Substitutions in a nanobody designed against a DUF4351 domain-containing protein

The target is a DUF4351 domain-containing protein from Gammaproteobacteria.

Target sequence: MNAMLRENMQLWYQTAEERGKAQGIAQTLLYFLTDKFGQVDDKTQALIYRLDENSLFECIKRLKGAHSVQDILGQV

Starting nanobody, numbered sequentially along the chain: QVQLVETGGGLVQAGGSLRLSCAASGNIFSIDIMGWYRQAPGKQRELVAAISDGGTAVYADSVQGRFTISRDNAKNAVYLQMNSLTPEDTAVYFCNALASTTSDPDVLRKYWGQGTQVTVSS

Folding the sequences together gives this model.
């Protein structure tokens, strides 16, 4: 297996791991948004599941001070 | 720096119970949200349960009614009581927290533990 093929396999693995971590945090954000504000529409749910882990944690940090879903997601 | 250490994993028969513990240590100033996540081989790391510093808890649908999350803010610890376990609950369970340090009290950062294996046999 040449070096280019090995590097591509390593990149794929890292990308899958990063997406796996973000999925759990997206679920966390969605569940807290639903608890605080009620139903979250499908478009907003789709947006949340596209955010990376760091962006999701930034949203979670805003939960305490937020008065709406828009207060949390307006900068993403 | 903050470290999270999970304990309480192991092998248990279906229908059984386990209690996971996660303690945060280091120069902690504050801890916001804490949570439990799990990952089986070849699967995404999914939410199990999370709890705010005020005690509001959320649960994944698959564990609702069987698992209970709690936290002890004085000990900087979070717990997961797992009842009525099935083989589908087999995974590595990870602790996560948003926390600030005494060096930078206004800045929350994410921390992940190393994970503890839970294996549920049929």

All structures and outcomes here come from computational predictions assessed at the binding interface, not from measurements.

With Lys110Arg, in CDR3, the predicted complex seems much more loosely bound than the starting one. The original lysine lies against the target's Glu53 and Phe57, making a salt bridge to the glutamate and a hydrogen bond to nearby Asn54. Arginine keeps the charge, yet the nanobody can no longer be placed reliably. Its broader tip may be hard to accommodate, and the starting sequence stays.

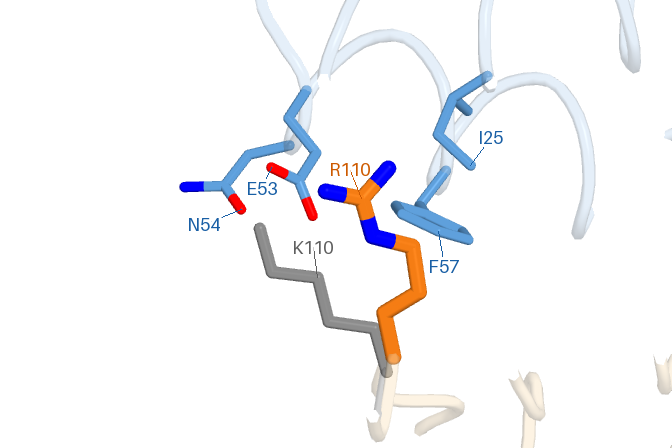
Lys110Arg laid onto the earlier pose near target Glu53, Asn54 and Phe57, with the old side chain gray, the new one orange and target residues blue. Only one of the repeated predictions is pictured each time, with dashes for its possible hydrogen bonds; the text goes by what most predictions agree on, which may be fewer bonds.

Once Ile33Trp is in CDR1, affinity is expected to be far lower. Isoleucine rests on the target's Phe32 and Ile60, and tryptophan extends that reach to Ile25, Thr28 and Phe57. Elsewhere, though, the nanobody's Gln44 loses target Gly20, its Arg45 loses a backbone hydrogen bond to Gly24, and its Leu98 leaves Ile60. The large ring probably wedges the surfaces apart.

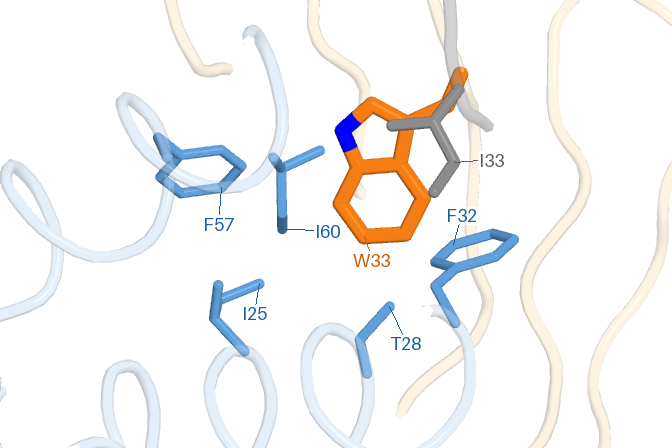
Ile33Trp with target Ile25, Thr28, Phe32, Phe57 and Ile60.

On this prediction, Leu98Ile/Leu108Tyr would make binding much weaker. In the starting CDR3, Leu98 sits against the target's Phe57, Ile60 and Lys61, while Leu108 leans on the same lysine and hydrogen-bonds to it through the backbone. The new design has no dependable binding mode, so I cannot say whether the shifted branch or the added ring is responsible.

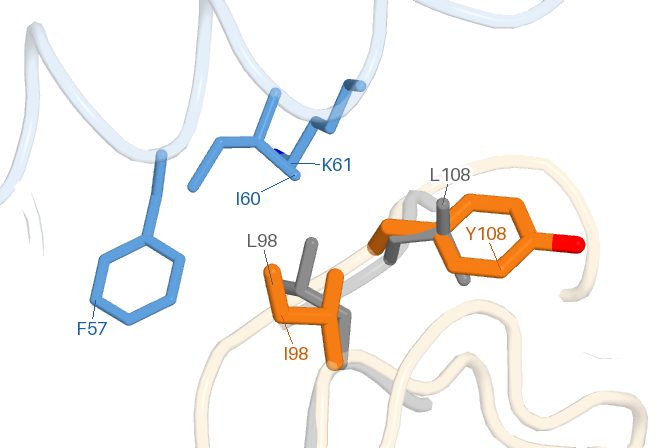
Leu98Ile/Leu108Tyr laid onto the earlier pose, with target Phe57, Ile60 and Lys61.

As a result of Thr56Lys/Lys110Gly, predicted affinity increases. In CDR2, position 56 trades contact with the target's Phe32 for a salt bridge to Asp35. Gly110 gives up the lysine's bonds to target Glu53 and Asn54 and only grazes Phe57. The framework seems to resettle: its Asp61 gains a backbone hydrogen bond to target Tyr31, while its Gln44 and Arg45 lose some contacts around Gly20, Lys21 and Gly24. The new charge pair is a plausible benefit, but neither substitution is tested alone. Both carry forward in the best design so far.

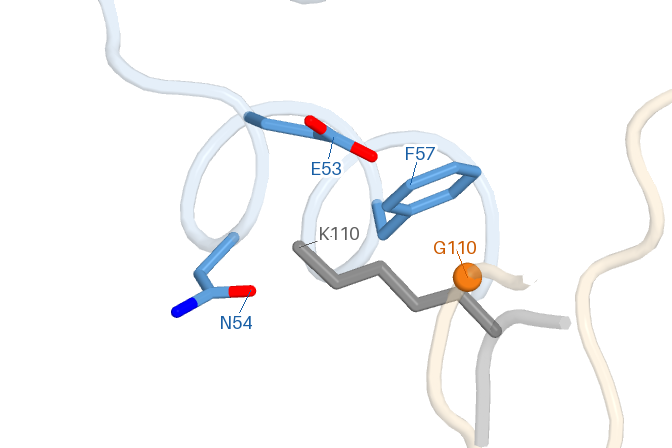
Lys110Gly with target Glu53, Asn54 and Phe57.

With Leu98Tyr added, the modelled complex seems far less tightly bound. Leucine at this point rests on the target's Phe57, and tyrosine does the same, so the contacts do not explain the loss. A rigid ring may fit this spot less comfortably, and leucine is kept.

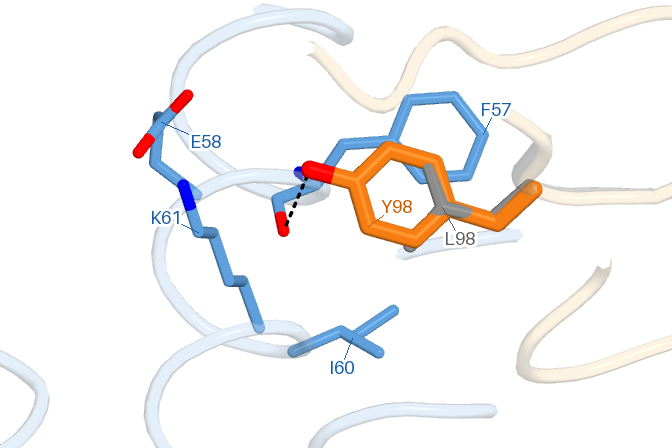
Leu98Tyr with target Phe57, Glu58, Ile60 and Lys61.

Once Ile33Pro/Tyr59Asp is in the sequence, predicted affinity is much lower. Pro33 still meets the target's Phe32 and Ile60, and CDR2 position 59 only brushes Tyr31 either way. Contacts even appear elsewhere, including a salt bridge from the nanobody's Asp32 to target Lys64. The cause may lie within the nanobody, since proline restricts the backbone and removes a hydrogen-bond donor, but the aspartate could also contribute.

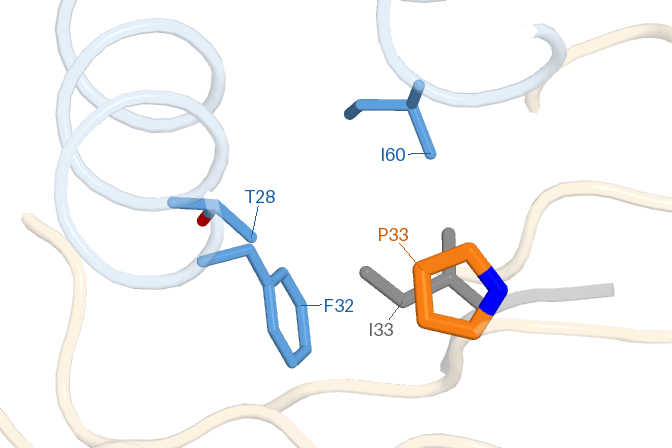
Ile33Pro with target Thr28, Phe32 and Ile60.

In the model, Tyr59Asn/Asp106Ser/Leu108Trp would make binding stronger. Position 59 remains at the fringe of the target's Tyr31, and position 106 in CDR3 has no lasting contact before or after. Trp108 takes over from leucine against target Lys61, where its flat ring should suit the long, positively charged side chain. That lysine also gains packing from the nanobody's Leu98 and a salt bridge from its Asp32. Better enclosure of the lysine is a likely explanation, though the credit belongs to the set. All three substitutions join the best design so far.

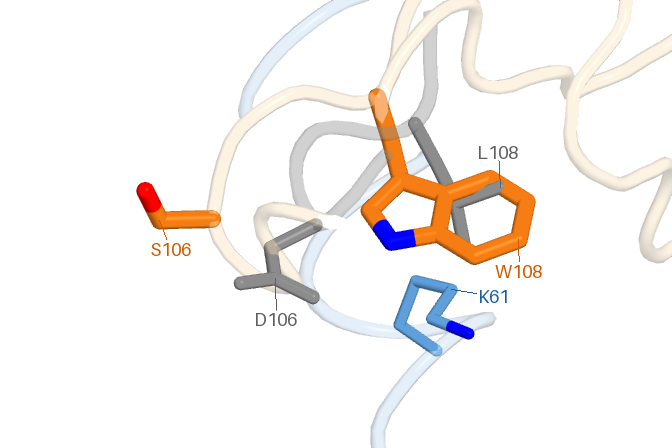
Leu108Trp and Asp106Ser with target Lys61.

As a result of Leu98Asp, computed affinity falls sharply. Leucine had been lying against the target's Phe57 and Lys61, and with aspartate no convincing complex emerges. A negative charge might look attractive beside a lysine, but it probably pays heavily for shedding water next to the phenyl ring. The substitution is dropped.

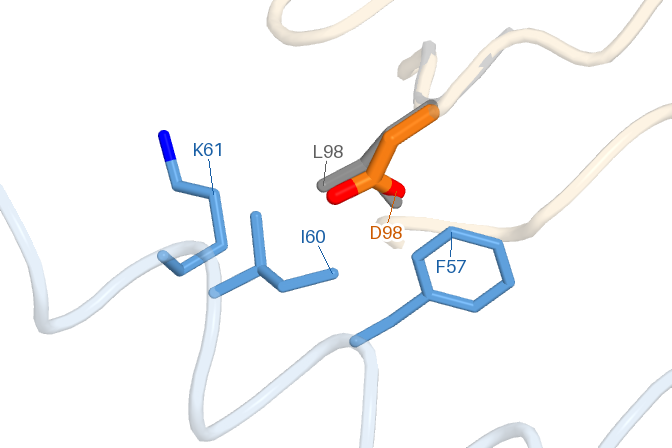
Leu98Asp laid onto the earlier pose, with target Phe57, Ile60 and Lys61.

With Asp32Phe, in CDR1, the complex is predicted to be much more loosely bound. The salt bridge to the target's Lys61 gives way to packing against Ile60 and Lys64, and the nanobody's Leu98 shifts its contact from Lys61 to Ile60. Beside these target lysines, a small acidic residue appears more useful than extra hydrophobic surface.

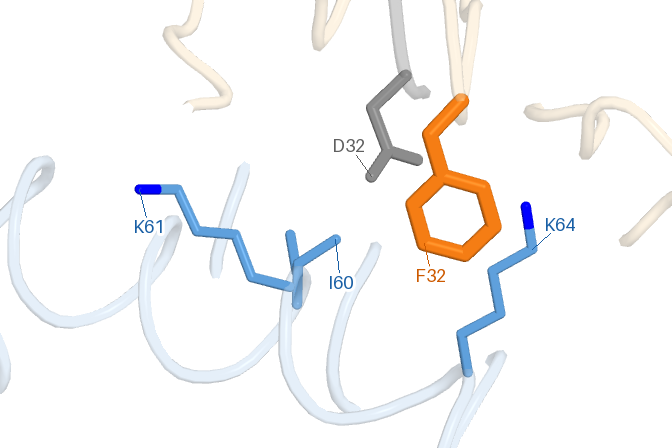
Asp32Phe with target Ile60, Lys61 and Lys64.

Once Gly54Ser/Lys56Thr/Trp108Leu is introduced, affinity is expected to be lower. Position 54 in CDR2 stays clear of the target, and the other two substitutions restore starting residues. Thr56 cannot make the salt bridge to target Asp35. Leu108 still meets target Lys61, but the nanobody's Asp32 and Leu98 let go of it. This supports keeping Lys56 and Trp108, without telling us which matters more.

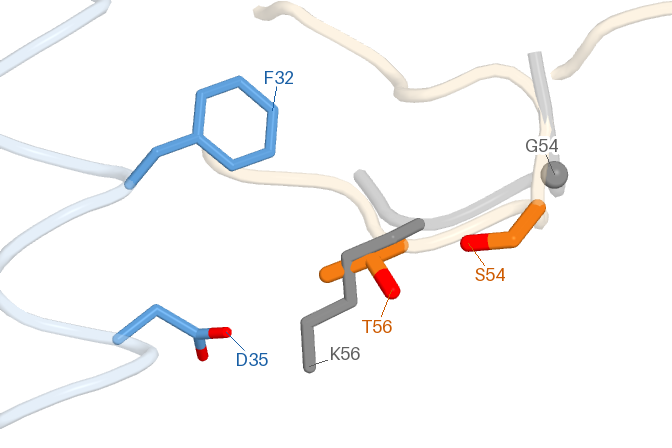
Lys56Thr and Gly54Ser with target Phe32 and Asp35.

On this prediction, Ile33Leu/Ala50Tyr/Val58Leu would weaken binding greatly. The nanobody's Ile33 and its CDR2 residues Ala50 and Val58 all converge on the target's Phe32, with Val58 also covering Tyr31. After the substitutions, the nanobody's placement is uncertain. Crowding around the phenylalanine seems likely, particularly with a ring replacing a methyl group, although the effects cannot be separated.

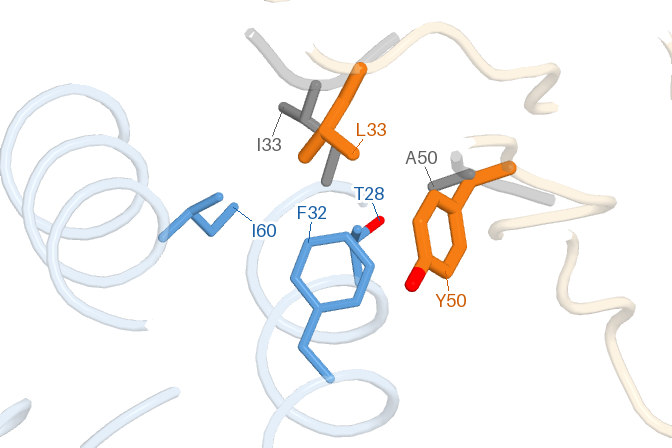
Ile33Leu and Ala50Tyr with target Thr28, Phe32 and Ile60.

As a result of Asp53Glu/Trp108Tyr/Gly110Ile, modelled affinity drops steeply. The design lengthens the CDR2 acid that pairs with target Lys64, shrinks the ring on target Lys61, and adds a branched side chain beside target Phe57. No reliable arrangement is found, so there are no new contacts to show which change does the harm.

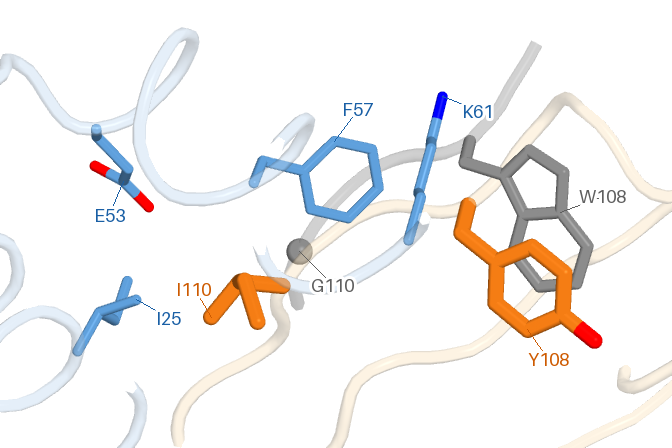
Gly110Ile and Trp108Tyr with target Ile25, Glu53, Phe57 and Lys61.

With Asp32Ile/Ile33Thr/Val58Glu, the predicted complex seems far looser. It too lacks a well-defined binding mode. Isoleucine removes the acid that paired with the target's Lys61, while threonine and glutamate bring polar groups to the patch formed by target Tyr31, Phe32 and Ile60. Any of these mismatches could contribute.

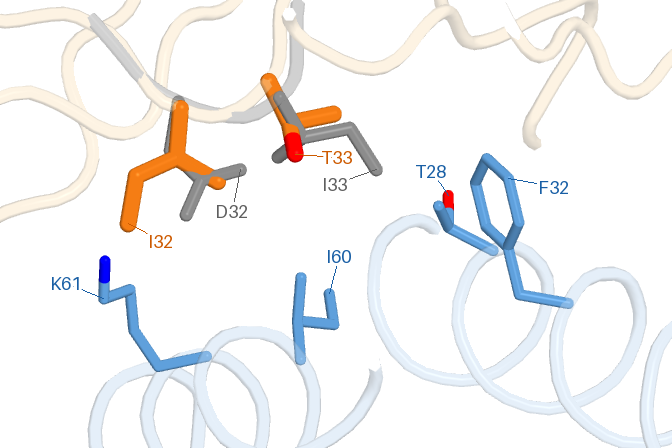
Ile33Thr and Asp32Ile laid onto the earlier pose, with target Thr28, Phe32, Ile60 and Lys61.

Once Val107Gln is in CDR3, predicted affinity is essentially unchanged. Neither side chain makes steady contact with the target, which probably explains why a polar residue serves about as well as a hydrophobic one. The best design so far keeps its valine.

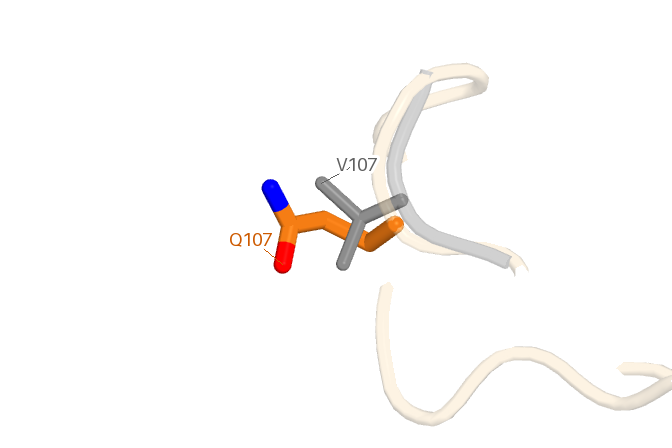
Val107Gln, with no target residue close enough to be drawn.

By this calculation, Ile33Leu/Trp108Lys would make binding weaker. Leu33 preserves contact with the target's Phe32 and Ile60. Lys108 still lies against target Lys61, but puts like charges together, and the nanobody's Asp32 and Leu98 again lose that residue. The same contacts vanished in the design that restored Leu108, which suggests that tryptophan helps organize this corner. Leu33 may carry a cost of its own.

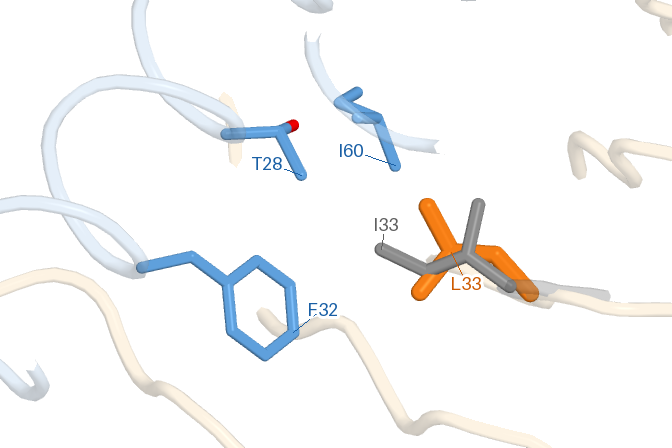
Ile33Leu with target Thr28, Phe32 and Ile60.

As a result of Ser52Gln, in CDR2, predicted affinity increases. Serine hardly reaches the target's Phe32, whereas the longer glutamine lies against it. Here the gain belongs to a single substitution, and it probably comes from covering more of the ring with a flexible side chain that disturbs no other contact. Gln52 becomes part of the best design so far.

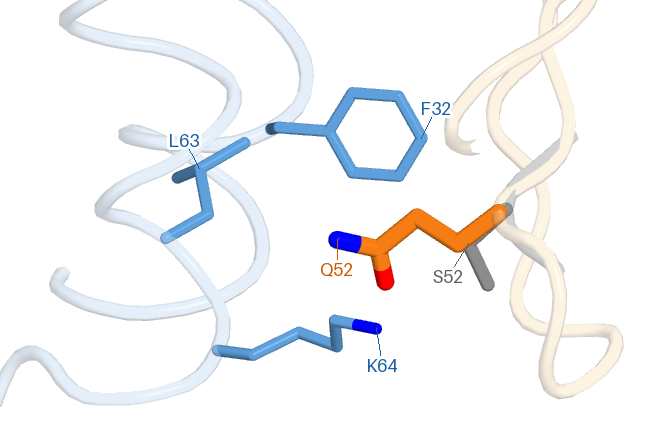
Ser52Gln with target Phe32, Leu63 and Lys64.

With Ala50Met/Asn96Thr, the computed complex seems much more loosely bound. Ala50 had been against the target's Phe32, while Asn96, at the base of CDR3, only skimmed Ile25, Glu53 and Phe57. The new design yields no trustworthy placement. As with tyrosine at position 50, I suspect a lack of room, but both enlargements come with other substitutions.

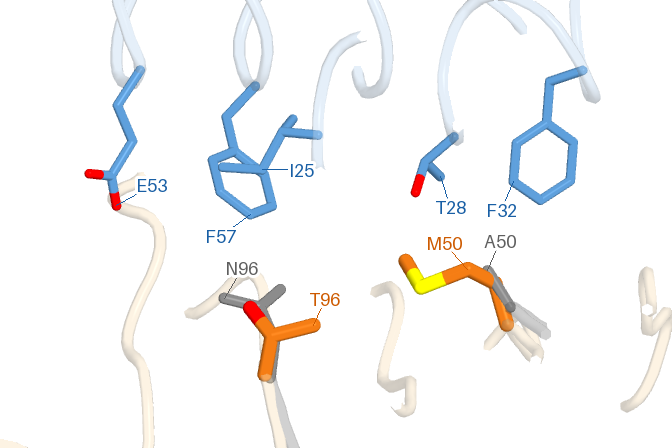
Ala50Met/Asn96Thr with target Ile25, Thr28, Phe32, Glu53 and Phe57.

Once Ile33Asn/Asn59His/Asn96Tyr is in the sequence, affinity is expected to be far lower. Asn33 keeps the target's Ile60 but loses Phe32, and His59 stays peripheral to Tyr31. Tyr96 makes fuller contact with target Ile25 and Phe57, yet the design still suffers. A polar amide is probably a poor replacement for isoleucine on this hydrophobic surface, and the tyrosine may itself be too large.

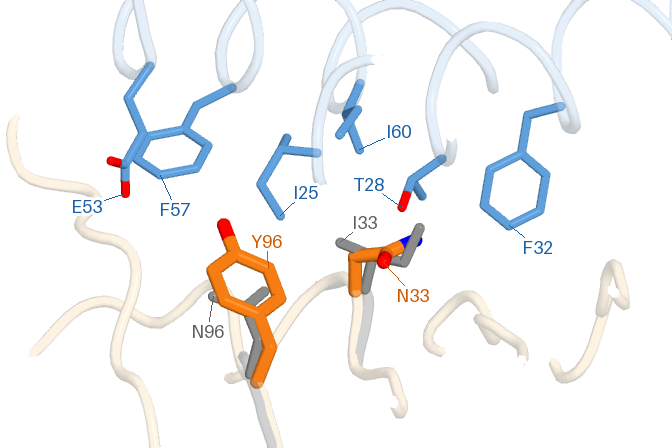
Ile33Asn and Asn96Tyr with target Ile25, Thr28, Phe32, Phe57 and Ile60.

On this prediction, Val58Leu/Asn96Asp/Gly110Lys would make binding much weaker. Leu58 adds target Asp35 to its contacts with Tyr31 and Phe32, while Asp96 loses touch with the target. The restored Lys110 rests on target Ile25 and Phe57 without recovering its salt bridge. In the framework, Tyr37 loses its packing on target Ile25 and its hydrogen bond to Thr28, Leu47 loses its backbone hydrogen bond to Gln27, and Arg45 approaches the like-charged Lys21. The substitutions together seem to unseat the framework from the target's helix.

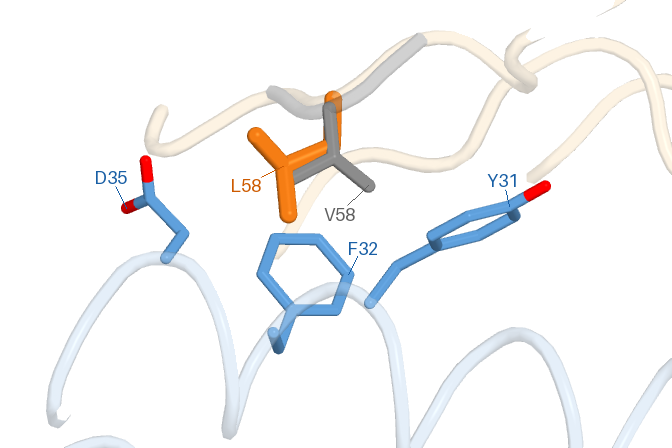
Val58Leu with target Tyr31, Phe32 and Asp35.

The best design overall carries Ser52Gln/Thr56Lys/Tyr59Asn/Asp106Ser/Leu108Trp/Lys110Gly. It is predicted to bind much more strongly than the starting nanobody, and its interface is modelled with confidence.

Final sequence: QVQLVETGGGLVQAGGSLRLSCAASGNIFSIDIMGWYRQAPGKQRELVAAIQDGGKAVNADSVQGRFTISRDNAKNAVYLQMNSLTPEDTAVYFCNALASTTSDPSVWRGYWGQGTQVTVSS

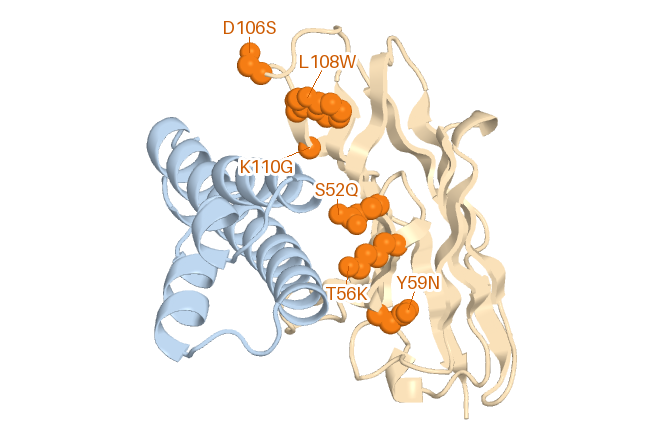
The whole final complex, with the target pale blue, the nanobody pale orange and side chains that differ from the start as orange spheres.

For this helical target, the predictions favor close-fitting, modestly sized hydrophobic side chains at the center. The nanobody's Ile33, Ala50 and Val58 surround target Phe32, with Gln52 extending the cover, and its Leu98 lies on target Phe57 and Lys61. The framework carries much of the rest: Tyr37, Leu47, Asp61 and Trp112 supply packing and hydrogen bonds, to target Thr28, Gln27, Tyr31 and Glu53 respectively, though none of them is varied here.

Around that center, the predictions favor complementary charges, with the nanobody's Lys56 facing target Asp35 and its Asp53 facing Lys64, along with a broad aromatic ring at position 108 against target Lys61. Aspartate is preferred to phenylalanine at nanobody position 32, although its salt bridge is not a steady feature of the final model. Position 110 can do without a side chain, at least alongside Lys56, and position 107 tolerates a polar one.

The predictions argue against large rings at nanobody positions 33 and 98, an acid at 98 and arginine at 110. Less directly, they also disfavor polar residues at 33, bulk at 50 and a positive charge at 108. Extra contact seems worthwhile only when the rest of the nanobody stays seated.